Side-chain edits in a minibinder against a Solitalea protein

The starting design is an 83-residue helical minibinder directed at biogenesis of lysosome-related organelles complex 1 subunit 5 from Solitalea, represented here by what may be a single domain. All structures and binding effects described are computed, and none has been measured.

Target: MNGTKQATDLHDEIAEWKNMVSLVRDELKGFNNSLQEVAKKSTSNDVKPFIEHFQNQFIRQNEVSDELFHDLKQVDKAVKLKAEGVEESEVDHLIENDQAALRDRTDSYQRIFNELKSEYNNFLTKHKN

Starting design: MSLAERLLERARRIKREVEADGGDRYEVKMAFLRYLVEEFGLDEEEARRLRRPALAAFVQSFAGAEEFERRAFRELAAAIEAR

Predicted complex (target, then binder):
Amino acid sequence: MNGTKQATDLHDEIAEWKNMVSLVRDELKGFNNSLQEVAKKSTSNDVKPFIEHFQNQFIRQNEVSDELFHDLKQVDKAVKLKAEGVEESEVDHLIENDQAALRDRTDSYQRIFNELKSEYNNFLTKHKN
Amino acid sequence: MSLAERLLERARRIKREVEADGGDRYEVKMAFLRYLVEEFGLDEEEARRLRRPALAAFVQSFAGAEEFERRAFRELAAAIEAR
Repeated sequence: MNGTKQATDLHDEIAEWKNMVSLVRDELKGFNNSLQEVAKKSTSNDVKPFIEHFQNQFIRQNEVSDELFHDLKQVDKAVKLKAEGVEESEVDHLIENDQAALRDRTDSYQRIFNELKSEYNNFLTKHKN
Repeated sequence: MSLAERLLERARRIKREVEADGGDRYEVKMAFLRYLVEEFGLDEEEARRLRRPALAAFVQSFAGAEEFERRAFRELAAAIEAR
């Protein structure tokens, strides 16, 4: 009973983390679209290095999100097996070791994304033509 | 077909196949990485570095992205050919 309850609680937490990653992905899509519009309209040599910087940063953020989402899926599979009554030490070990690390990675990812978002919005305000 | 066009067509096929099996974007990237390693004799780190812009554009489709994808895959092809 307690293992099933714990597994259900962790499943819910992972679902919240996957949802956060999905929201970030949606925002990055919008950022890429707006950055492409800036790149189409800009003739300034001063703006081009910033465009390249943000393109690279958005690519990096998507790469990290893909790794994080995949790892969340893998831990959720282990959680599902435990809820179904599969009793293997490797499943328990995976859940215990990965949960704290995934929480830290998710929190760090969200913080880093929010910093990038602020940086990008400042750029748009300064170069909105 | 140019190398860039072959690479893009292969990436699209891999994406379709992996997603049909329930795979995520990471799994698409890893399948394409394996293809690059096997097809062009690249080591894994070299393949990861070279593919990054093309796969980011490819996996993260957005409005008007088709031309961006073609440019990214032309860059990938040029990098492979230059090695």

The binder lies against a helical surface. Its loop residue Asp24 and helix 2 residue Glu27 both pack on target His70 and form salt bridges with target Lys73, and Asp24 also hydrogen-bonds to His70. Binder Tyr26 rests on target Asp66, Glu67 and His70, while binder Arg25 and Lys29 pair with Asp66. From helix 3, Arg52, Ala56, Gln60 and Phe62 meet target Glu63, Ile59, Asn62 and Asn32, respectively.

(1) According to the model, D24P likely diminishes binding greatly. Proline removes the loop's carboxylate and restricts its backbone, and the candidate cannot be placed on the target with confidence.

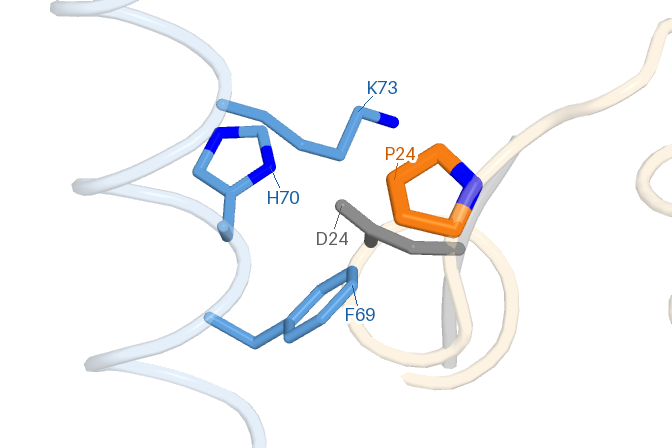
D24P overlaid on the earlier pose near target Phe69, His70 and Lys73, with the old side chain gray, the new one orange and target residues blue. Here and below, any dashes link polar atoms that lie close in one sampled model; the text follows the consensus of the predictions, so the two can differ.

(2) D24S is predicted to be strongly unfavorable for binding, and no reliable pose emerges. Serine is small and can hydrogen-bond, but cannot form a salt bridge with target Lys73, which suggests that polarity alone is insufficient here.

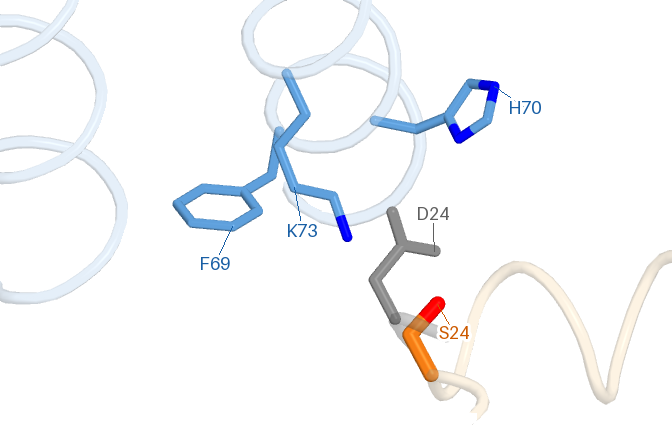
D24S beside target Phe69, His70 and Lys73.

(3) The Y26R candidate, built from the starting design, is predicted to be much the weaker binder. Arginine might seem suited to target Asp66 and Glu67, yet its docking is uncertain. The broad ring that lies across those residues and His70 may matter more than a complementary charge.

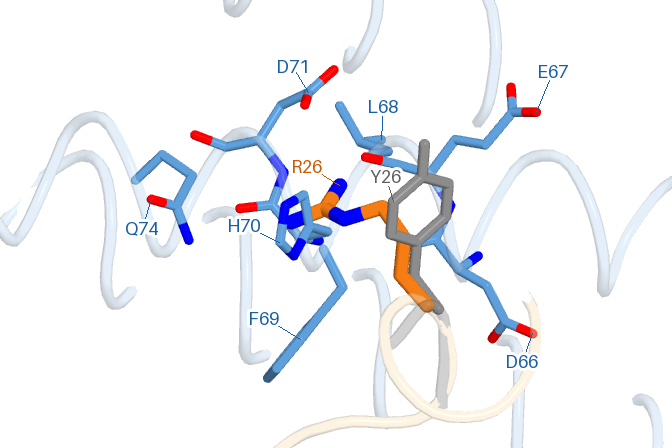
Y26R overlaid on the earlier pose near target Asp66, Glu67 and His70.

(4) The binder is changed by D24K, and severe impairment of binding is predicted. Again no dependable pose is found, plausibly because a positive charge replaces the acid that paired with target Lys73.

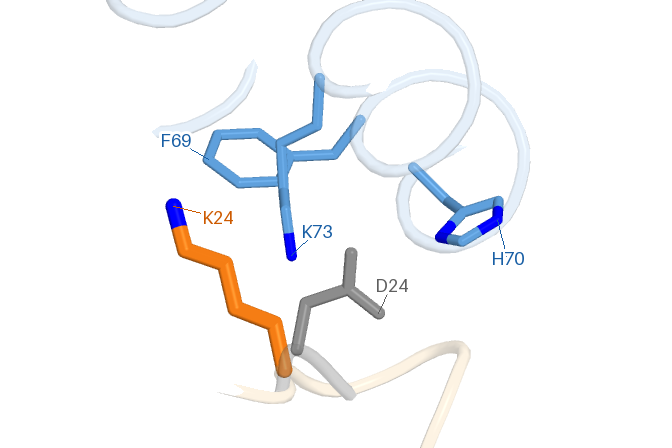
D24K overlaid on the earlier pose near target Phe69, His70 and Lys73.

(5) The model indicates that S61L likely enhances binding greatly, and this candidate becomes the current lead. Ser61 in helix 3 only grazes target Lys29, and leucine makes no persistent target contact, but the pose shifts. Binder Val59 now packs on target Asn62 and binder Phe68 on target Gln36. Binder Arg51 replaces Arg52 as the partner of target Glu63, and binder Lys29 loses its bridge to Asp66. Leucine, being hydrophobic and helix-favoring, may act indirectly by changing how the binder's helices settle.

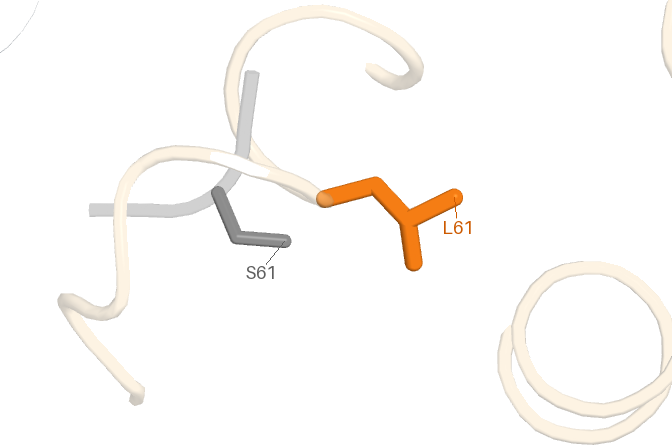
S61L, with no target residue near enough to be drawn.

(6) F58I is predicted to be roughly neutral for binding and is not retained. The helix 3 phenylalanine only brushes target Asp66, and isoleucine has no lasting contact. Binder Arg25 and Arg51 lose their salt bridges to target Asp66 and Glu63, so these pairs appear dispensable.

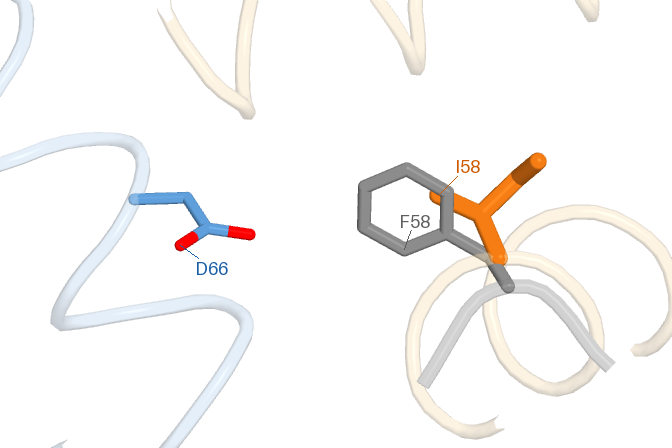
F58I beside target Asp66.

(7) Built from the current lead, D24R/E27K is expected to bind far more weakly. Both positions lose their hold on target His70 and Lys73, probably through charge repulsion, and binder Tyr26 leaves Asp66 and Glu67. New links, from binder Lys29 to target Asp66 and from the binder's Ala65 backbone to target Asn33, do not compensate.

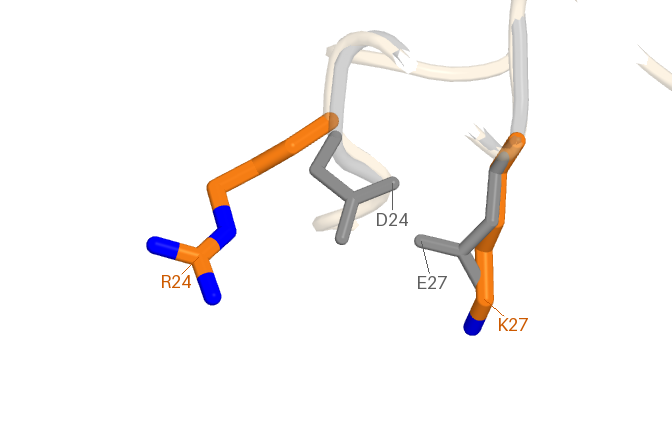
D24R/E27K with the old binder overlaid on the new pose and no target residue near enough to be drawn.

(8) With Q60H/F68R, a large loss of binding is predicted. In the current lead, Gln60 hydrogen-bonds to target Asn32, and Phe68 in helix 4 packs on target Asn33, Gln36 and Lys40. Histidine keeps no stable contact, while arginine hydrogen-bonds to Asn33 and retains only the Gln36 packing. Binder Arg25 also releases target Asn62 and Asp66. Either edit could be responsible.

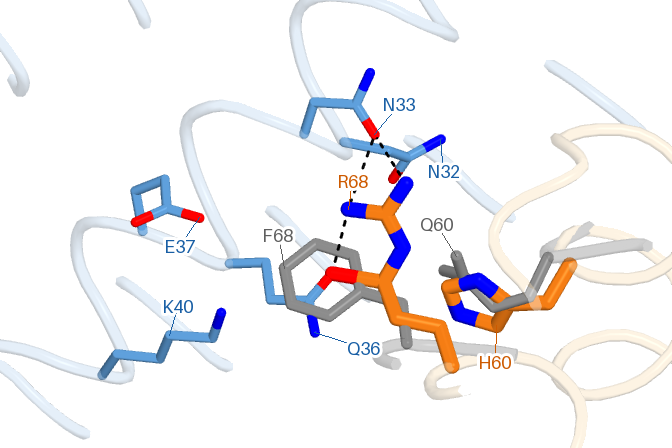
Q60H/F68R near target Asn32, Asn33, Gln36 and Lys40.

(9) By the model's account, D24M likely weakens binding greatly. Methionine merely skims target Lys73, and the neighbors loosen, with binder Tyr26 leaving target Glu67 and binder Glu27 no longer packing on His70. The results for proline, serine, lysine and methionine together suggest that aspartate's short, charged side chain anchors this end of the interface.

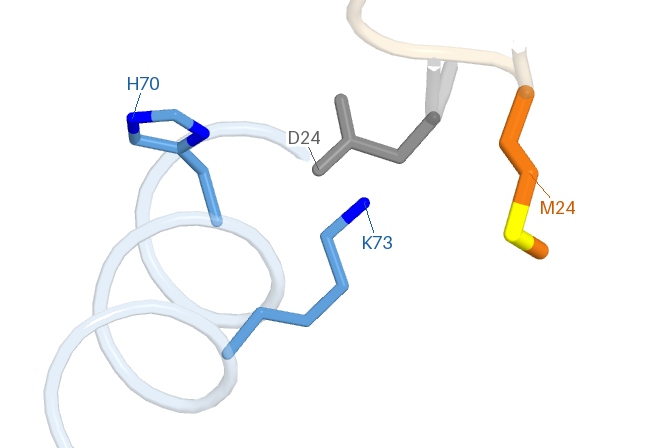
D24M beside target His70 and Lys73.

(10) L8V is predicted to be favorable for binding and joins S61L in the current lead. Neither leucine nor the smaller valine at this helix 1 position stays in touch with the target, so the contacts do not explain the gain.

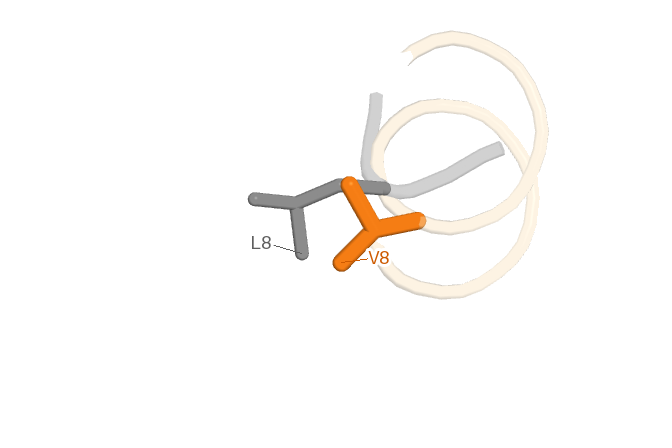
L8V, with no target residue near enough to be drawn.

(11) The L55Y/F58M candidate is predicted to bind more strongly than the current lead, and both helix 3 edits are carried forward. Tyr55 packs on target Glu63, as leucine did, while Met58 gives up phenylalanine's marginal touch on Asp66. Binder Ala65 stops packing on target Gln36. A ring with a polar tip may suit the acidic surface, but neither edit is tested alone.

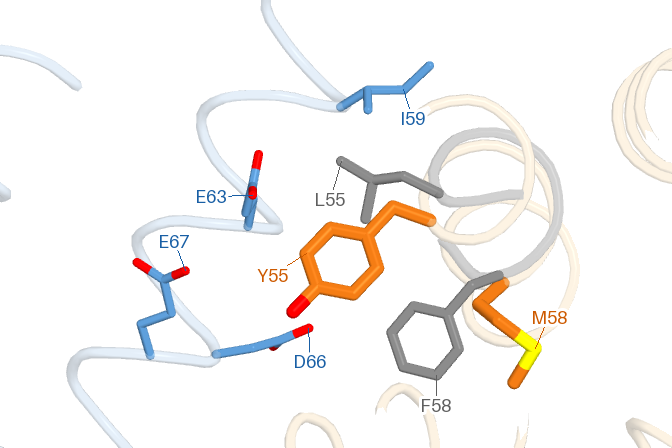
L55Y/F58M near target Ile59, Glu63, Asp66 and Glu67.

(12) The binder receives G22M/Q60V, and predicted binding falls sharply. Methionine, like the loop glycine before it, scarcely reaches target Lys73, while valine cannot make the hydrogen bond from Gln60 to target Asn32. That bond is also lost in candidate 8, hinting that it matters, although removing a flexible glycine could be costly too.

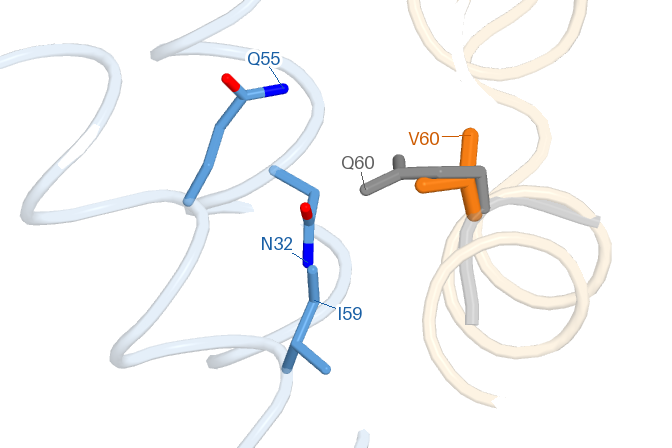
Q60V near target Asn32, Gln55 and Ile59.

(13) In the model, A63M likely has little effect on binding, and it is not kept. Ala63 in helix 3 packs on target Asn32, and its backbone hydrogen-bonds to Asn33. Methionine loses that bond but extends its packing to target Phe58 and Asn62. Binder Arg25, Lys29 and Ala65 gain contacts, while Tyr55 leaves target Glu63. The gains and losses seem to cancel.

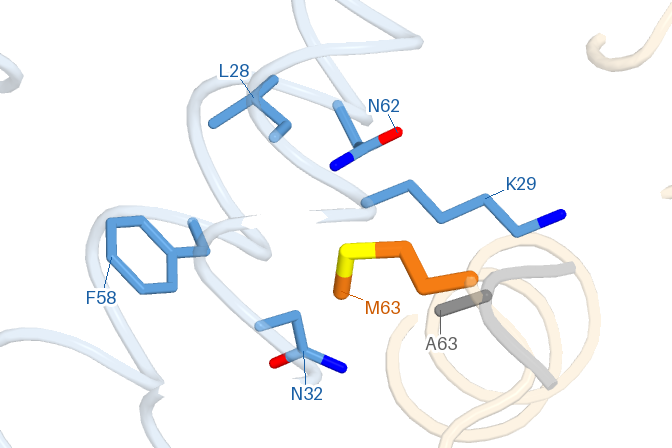
A63M near target Asn32, Phe58 and Asn62.

(14) Y26S/E27D is predicted to be unfavorable for binding. Serine trades the ring's broad packing for a hydrogen bond to the backbone of target Asp66. Aspartate keeps the Lys73 salt bridge, but neither it nor binder Asp24 now packs on target His70. Shortening both side chains probably leaves too little surface contact, even with the charge preserved.

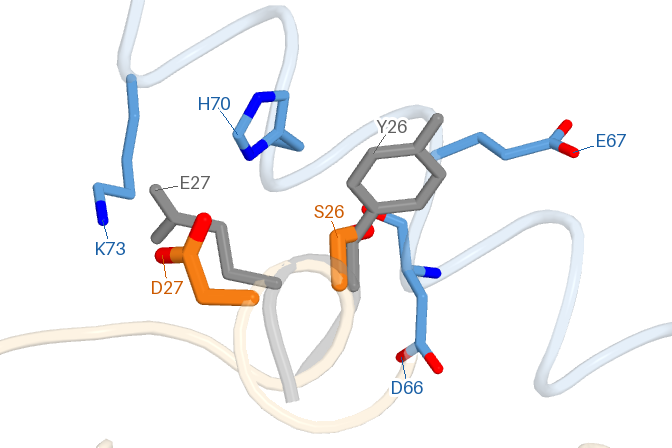
Y26S/E27D near target Asp66, Glu67, His70 and Lys73.

(15) Made from the current lead, R52N is expected to bind neither more strongly nor more weakly, and is set aside. Arg52 by now only grazes target Asn56, so little is lost when asparagine makes no regular contact. Binder Lys29 gains a salt bridge to target Glu63 without evident benefit.

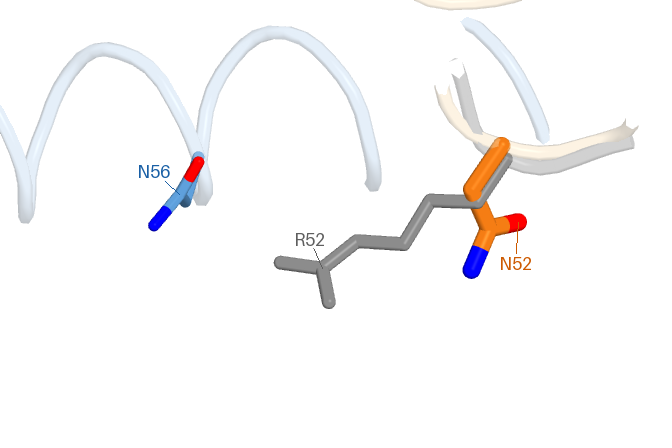
R52N beside target Asn56.

(16) The binder is changed by K29R, with no net effect predicted, and the current lead stands. The helix 2 lysine hardly reaches target Glu63, whereas arginine forms salt bridges with both Glu63 and Glu67. Such pairs may repay little more than the cost of displacing water.

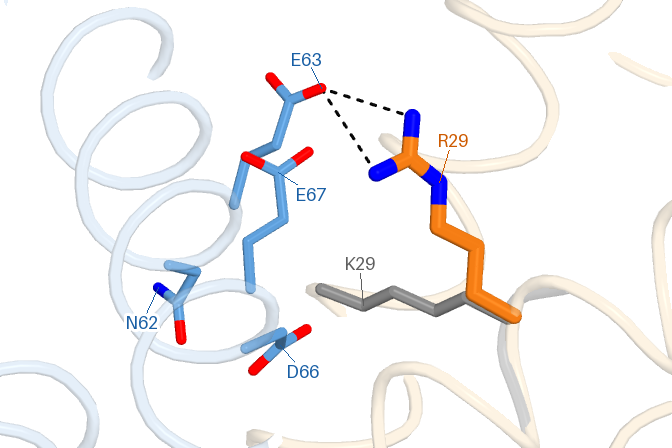
K29R near target Asn62, Glu63, Asp66 and Glu67.

The best design overall is candidate 11, carrying L8V/L55Y/F58M/S61L. Its interface is modelled with confidence, and its predicted binding is far better than that of the starting design.

Final design: MSLAERLVERARRIKREVEADGGDRYEVKMAFLRYLVEEFGLDEEEARRLRRPAYAAMVQLFAGAEEFERRAFRELAAAIEAR

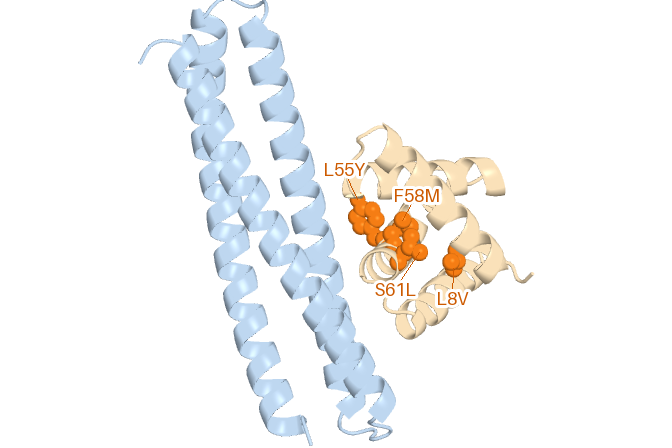
The final complex, with the target pale blue, the binder pale orange and side chains that differ from the start as orange spheres.

Against this target, the predictions favor aspartate at binder position 24 and glutamate at 27, facing target His70 and Lys73, with a tyrosine ring at 26 across Asp66, Glu67 and His70. In helix 3, Tyr55 covers target Glu63, and compact Ala56 and Val59 meet target Ile59. At the other end, the binder's Glu66 to Phe68 backbone hydrogen-bonds to target Gln36, and Phe68 packs on target Leu35, Gln36, Ala39 and Gln55. That ring and the Gln60 amide facing target Asn32 appear worth keeping, though both are tested only in paired edits. Away from direct contact, leucine at 61 and valine at 8 are favored. The predictions argue against neutral or positive replacements for Asp24, removal of the ring at 26, and reliance on extra salt bridges to target Glu63, Asp66 and Glu67.